Nanobody replacements against bacterial holo-[acyl-carrier-protein] synthase

The starting design is a nanobody that lays its CDR3 loop along a strand of bacterial holo-[acyl-carrier-protein] synthase. All structures here are computed, and each outcome reflects a prediction about the interface, not a measured affinity.

Target sequence: MLGIDMVNVERIELAIKRRERFLYRVFSPEEIEEVKNRKKFYEALAGKFACKEAVIKALGGGLSPKDISVMHREDGSPYIILSDRARKKFESFMVNSIVVSISHDGGFAIAVAMLEKEVI

Starting nanobody: QVQLVETGGGLVQTGGSLRLSCKASGRIDDDFEFGWFRQAPGKERDFVAKINWGDGSTTYADSVKGRFTISRDNASNMVYLLMNNLKPEDTAVYYCAAWDYRSPNPGIVKYRIYWGQGTQVTVSS

Modelled complex:
Amino acid sequence: MLGIDMVNVERIELAIKRRERFLYRVFSPEEIEEVKNRKKFYEALAGKFACKEAVIKALGGGLSPKDISVMHREDGSPYIILSDRARKKFESFMVNSIVVSISHDGGFAIAVAMLEKEVI
Amino acid sequence: QVQLVETGGGLVQTGGSLRLSCKASGRIDDDFEFGWFRQAPGKERDFVAKINWGDGSTTYADSVKGRFTISRDNASNMVYLLMNNLKPEDTAVYYCAAWDYRSPNPGIVKYRIYWGQGTQVTVSS
């Protein structure tokens, strides 16, 4: 129901530079296209990766990074999209939302994810 | 709060057509997607189609491509599913769903989904 992940930006950069396949195995084409021209490309990817891992942990594992897509609106605010696998796992918890907080500092990205049942 | 109410279900013969409607109430804006799911007896709820409220782009499950059309009317807060060439395997309870992608703050990500109560579609031989 709760997940946290902290990601070293330099480690993400090195992983991608060592094996470009890592980039395409972890991130969707849409996620990559969103950030490909950013000055802080690897910092943006580290933020997405931390978010993906935190959500996967909150859902009890058994998902891959591509099951969670982290996208941004024009105003820069983030949102997530679940694959069919991830959505079905989410539904098994009898909740109606996932909340994630993301922060960057000092060459790290950190994300905390929580499953929540909002009152309707 | 968002509430969804489906209508238009019923009994139809194989090869027939049916149009489902979903009325959305509450605060709806361009940061929403709407969709249809279906659940046959003894099976999980499966994706059918979705539409982006803002730009109208659509996505369909392979099993319904070419037969089903999702559409929206922003002015009336309605989402529709036109189902043509219906088959017995399309028999299910159909649910309207809404994804609310709005975020209260720049550093906070939300995944939130609302469900309707469902409408029965039965396709006879």

Numbering is sequential along each chain, not an antibody scheme. Binder residues G107, V109, Y111 and I113 form backbone hydrogen bonds with the backbone of target I102, V100, I98 and N96, respectively. The V109 and Y111 side chains rest on a largely hydrophobic surface around target I80. Binder K110 and R112 form salt bridges with target E118, as do framework E44 and D46 with target K88. Each candidate is made from, and compared with, the best design so far, called the parent.

What do G107N, V109I and I113L do? They are expected to enhance affinity greatly, and this candidate becomes the parent. All three positions keep their backbone bonds. L113 adds packing against target helix residues R87 and F90, while I109 keeps valine's contacts except target I102. Leucine branches farther from the backbone than isoleucine and may reach the helix more easily, though no single replacement can be credited.

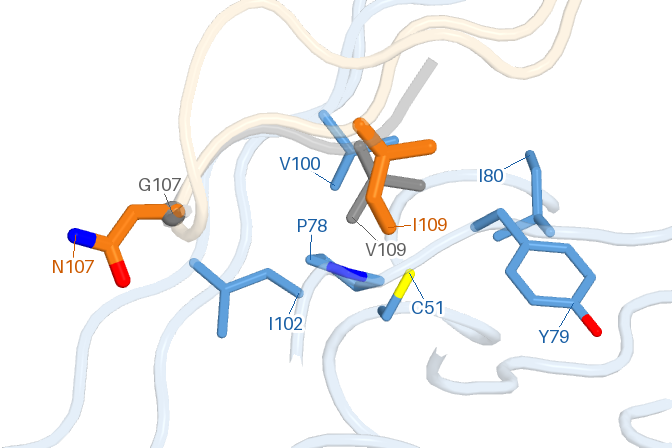
V109I and G107N near target I80, V100 and I102, with old side chains gray, new ones orange and target residues blue. These views use one predicted model apiece and draw its polar contacts as dashes; the text counts only contacts that most of the models share.

How does a candidate with D31G, N105G and K110R fare? It scores above the parent, so these replacements also carry forward. G31 gives up aspartate's salt bridge to target R73, and G105 only grazes target P78. R110 keeps lysine's contacts with target V99 and E118 but not its bridge to E116. Binder I109 regains target I102, while binder I108 stops packing against target S101. These changes, mostly losses, do not readily explain the gain.

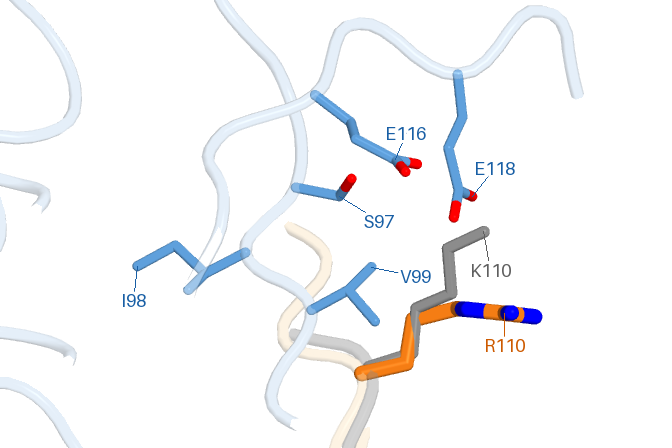
K110R beside target V99, E116 and E118.

What follows from G31Q, I109L and Y111I? The set is expected to reduce affinity, and the parent stays. Q31 gains a hydrogen bond to target R73, and L109 keeps isoleucine's partners. I111 gains a hydrogen bond to target S97 but loses tyrosine's packing against F90 and I98, and both framework bridges to target K88 disappear. The smaller side chain may underfill the space the ring occupies.

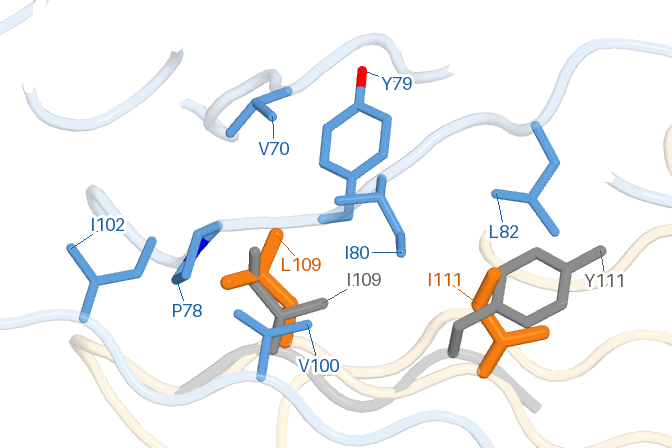
I109L and Y111I among target Y79, I80, L82 and V100.

Where do I109P, R110G and Y111D leave the design? It scores far below the parent, with no reliable binding arrangement predicted. The parent's contacts suggest why: proline lacks the backbone NH used in strand pairing, glycine cannot bridge to target E118, and aspartate brings charge to the hydrophobic patch of target I80, L82 and F90.

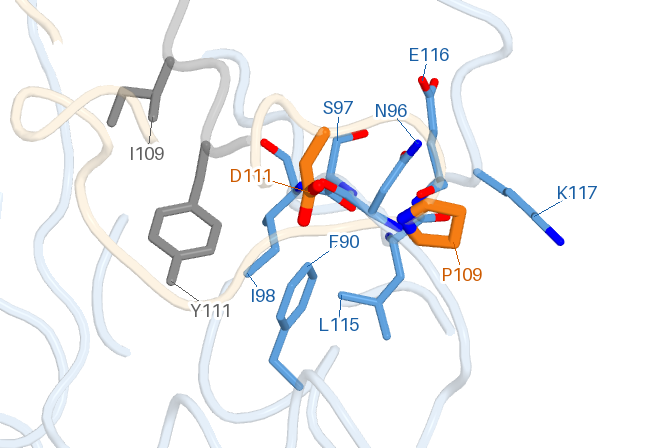
I109P and Y111D overlaid on the parent's pose, near target F90, N96 and I98.

What about S103K, R112L and L113K? A large reduction in affinity is expected, and the binder cannot be placed with confidence. In the parent, S103 only brushes the target, R112 pairs with target E118, and L113 lies against target R87 and F90. Removing the charge pair and putting lysine beside an arginine could both be costly.

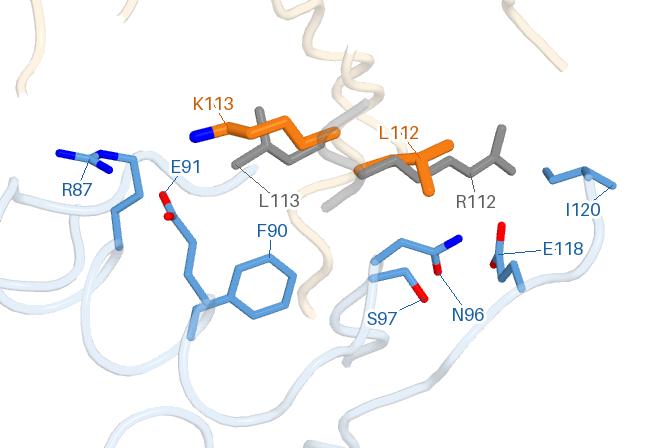
L113K and R112L on the parent's pose, with target R87, F90 and E118.

How do G31S, Y101F and Y111N compare with the parent? This candidate scores far below it, and its pose is uncertain. Phenylalanine retains the ring that binder Y101 sets against target Y79, whereas small, polar asparagine seems a poor substitute for Y111 against target I80, L82, F90 and I98. That makes Y111N the likeliest cause, though it is not isolated.

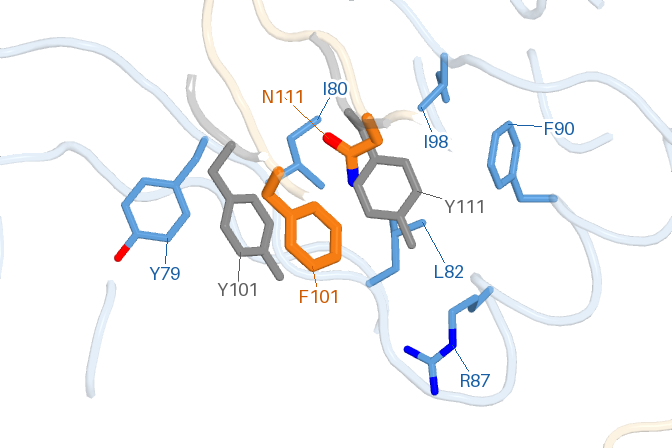
Y111N and Y101F with target Y79, L82, F90 and I98.

What is the effect of I108L, R110D and R112H? They are expected to reduce affinity sharply, and no dependable pose emerges. Binder I108 has only marginal contacts in the parent, but both arginines pair with target E118. Aspartate would probably repel that glutamate, and histidine, mostly uncharged at neutral pH, would compensate little.

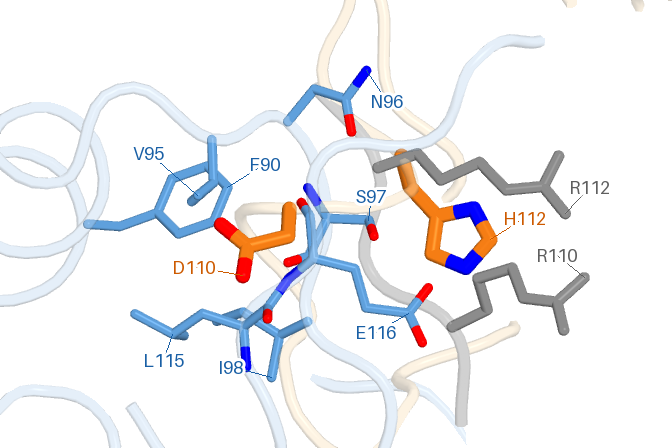
R110D and R112H superimposed on the parent's pose, near target S97, I98 and E116.

How does the design respond to R102H, S103K and G105F? It scores far below the parent. H102, like the arginine, just skims target R73; K103 now rests against target S77; and F105 finds no consistent partner. Binder N107, although unchanged, loses its backbone bond to target I102. The replacements may reshape the loop and loosen that end of the paired strand.

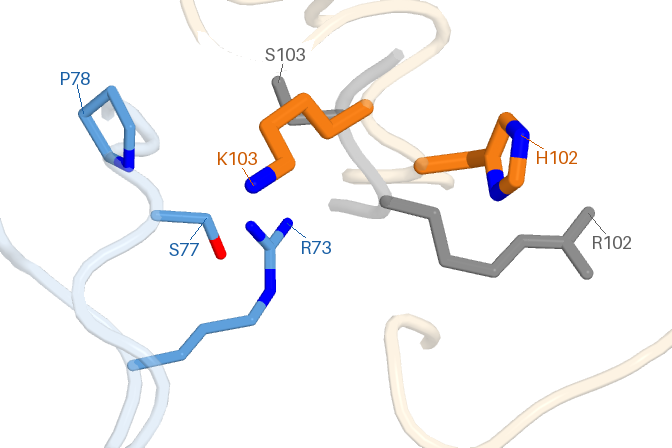
S103K and R102H beside target R73, S77 and P78.

What happens with N107G, I109L and R110K? Predicted affinity falls steeply. The binder shifts: position 107 loses its bond to target I102, L109 moves toward target L82 and F90, and K110 lacks the bridge to target E118. Contacts with target R87 and K88 are lost too. G107 and K110 both occur in the starting design, and L109 keeps its place in an earlier candidate, so the combination may be responsible.

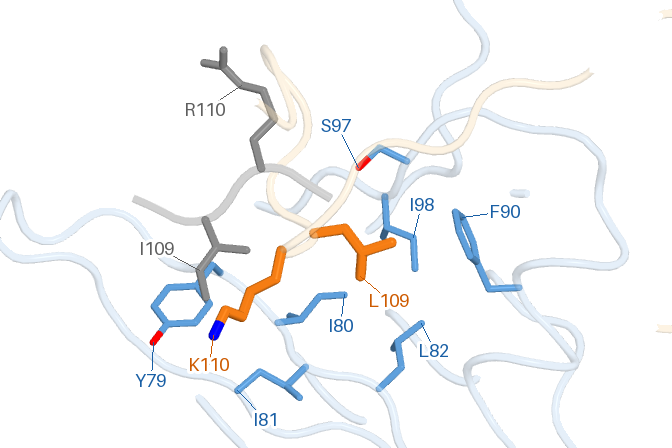
I109L and R110K near target I80, L82 and F90, with the parent laid onto the new pose.

Where does a candidate with D29S, Y101I and L113I stand? It scores below the parent. Position 29 has no stable contact before or after, and I101 still meets target Y79. I113 keeps its backbone bond and target F90 but loses R87, consistent with leucine fitting this helix better. Losing the ring at binder position 101 may also contribute.

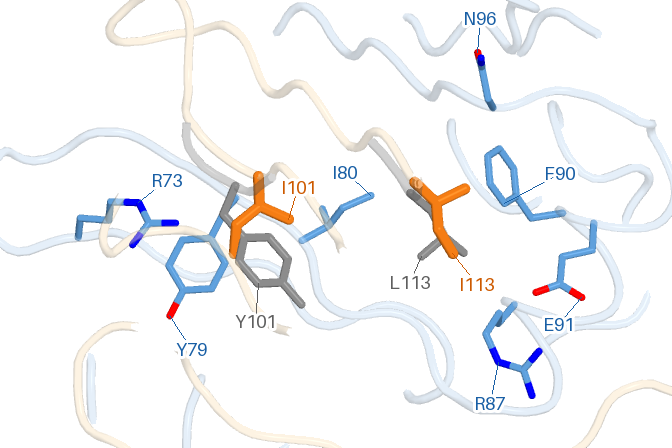
L113I and Y101I with target Y79, R87 and F90.

What comes of Y101I, G105N and I108V? Together they are expected to reduce affinity substantially. I101 maintains packing with target Y79 and adds a backbone hydrogen bond to R73, while N105 and V108 remain at the fringe of the interface. The contacts do not explain so large a drop.

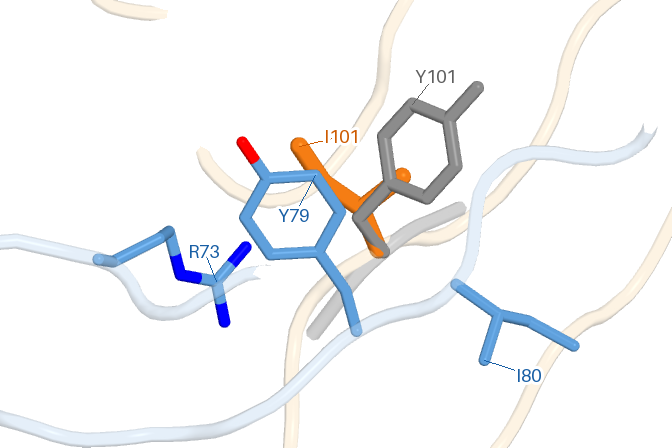
Y101I beside target R73, Y79 and I80.

How do G31W, Y101I and N107L perform? The candidate scores far below the parent. Unlike glycine, W31 lies against target R73, S77 and Y79. I101 retains target Y79, and L107 adds packing to its backbone bond with target I102. These added contacts leave the result unexplained, although Y101I is shared with the previous two candidates, which casts suspicion on it.

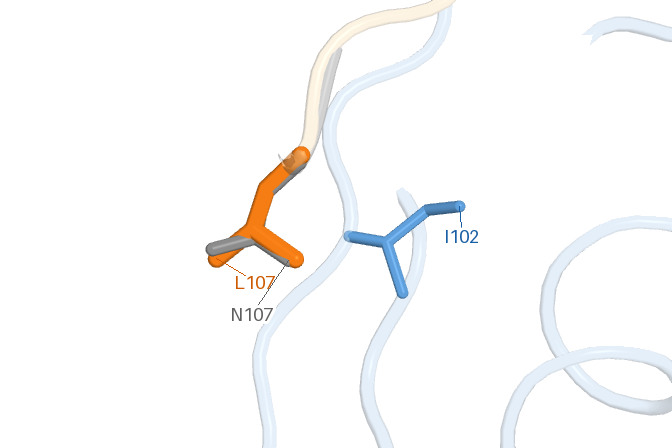
N107L next to target I102.

What do P106K, R112H and L113F bring? Expected affinity is much reduced. K106, like proline, makes only glancing contact. H112 trades the salt bridge with target E118 for a hydrogen bond and packs against target S97, while F113 keeps target F90 but loses R87. Charge at 112 and shape at 113 may both matter.

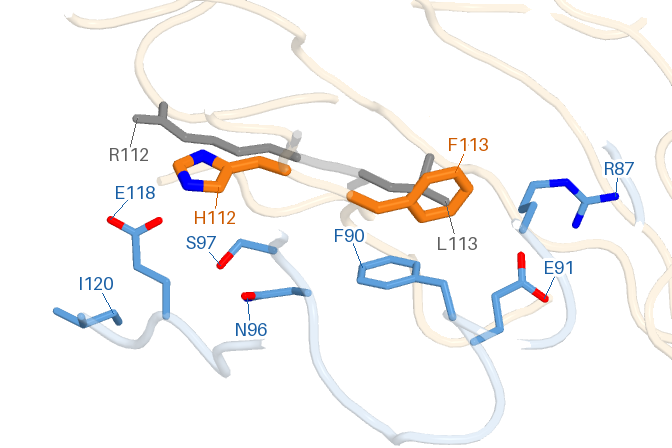
L113F and R112H among target R87, F90, S97 and E118.

And G31N, R110F and L113Q? This candidate scores far below the parent and has no trustworthy pose. The parent's G31 makes little contact, so the other replacements are the stronger suspects. Phenylalanine cannot reproduce the charge pair with target E118, and glutamine offers a polar group where leucine meets target F90.

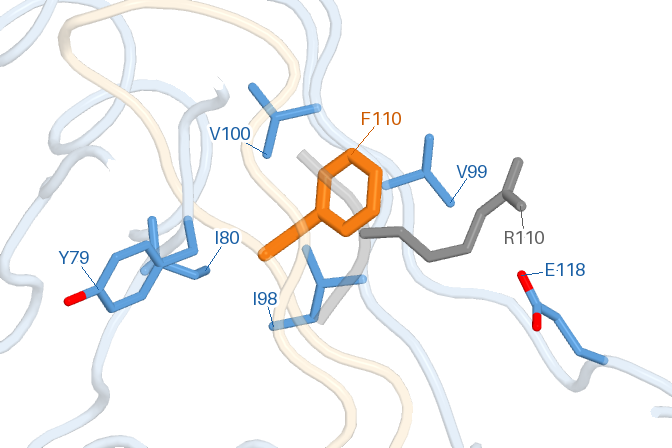
R110F placed on the parent's pose, near target V99 and E118.

What results from G31D, I109W and L113T? They are expected to reduce affinity greatly, and the binder's placement is unresolved. D31 restores a starting residue. Tryptophan may be too bulky for isoleucine's site among target P78, I80 and V100, and threonine may be too short and polar to cover target R87 and F90.

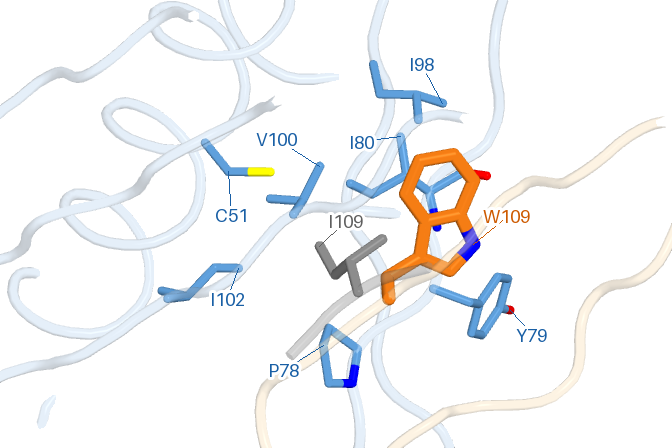
I109W among target P78, I80, V100 and I102.

How does the combination of Y101W, P106R and I109L fare? It scores far below the parent, without a convincing pose. Tryptophan enlarges the ring that meets target Y79, arginine removes proline's restraint on the loop, and leucine changes the branching beside target I80. Any of these could disturb the fit.

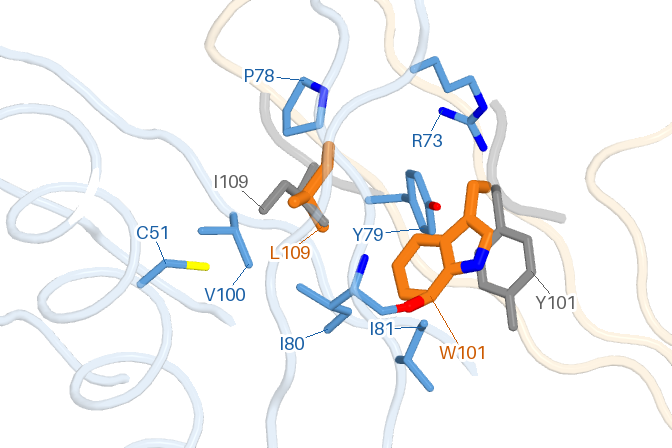
I109L and Y101W with target R73, Y79, I80 and V100.

The best design overall is the second candidate, carrying D31G, N105G, G107N, V109I, K110R and I113L. It scores far above the start, and its interface is predicted with moderate confidence.

Final sequence: QVQLVETGGGLVQTGGSLRLSCKASGRIDDGFEFGWFRQAPGKERDFVAKINWGDGSTTYADSVKGRFTISRDNASNMVYLLMNNLKPEDTAVYYCAAWDYRSPGPNIIRYRLYWGQGTQVTVSS

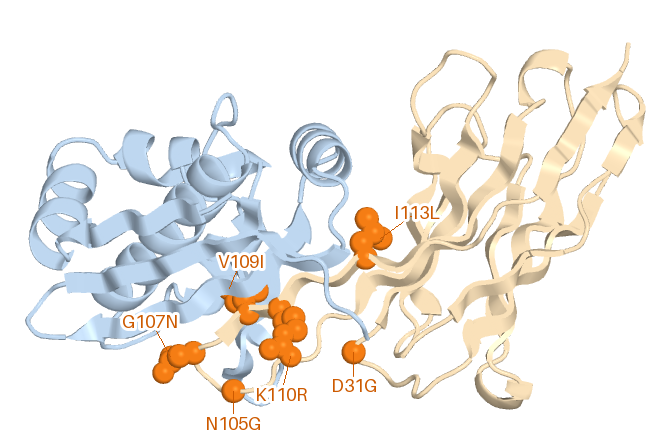
The whole final complex, with the target pale blue, the binder pale orange and side chains that differ from the start as orange spheres.

The predictions favor a CDR3 whose positions 107, 109, 111 and 113 pair backbone to backbone with the target stretch from N96 to I102. Along it, they favor isoleucine at 109 against target P78, Y79, I80, V100 and I102; tyrosine at 111 across target I80, L82, F90 and I98; and leucine at 113 against target R87 and F90. Between these, positive side chains at 110 and 112, both arginine in the best design, pair with target E118. Binder Y101 against target Y79, and the acidic framework residues facing target K88, support this core.

The predictions disfavor candidates that put polar, charged or very differently sized residues at binder positions 109, 111 and 113, interrupt the strand with proline, or remove the positive charges near target E118. Added bulk at the edges can create contacts without enhancing expected affinity, and loop residues with little contact are not necessarily free to vary. Because every candidate combines replacements, these preferences for individual positions remain inferences.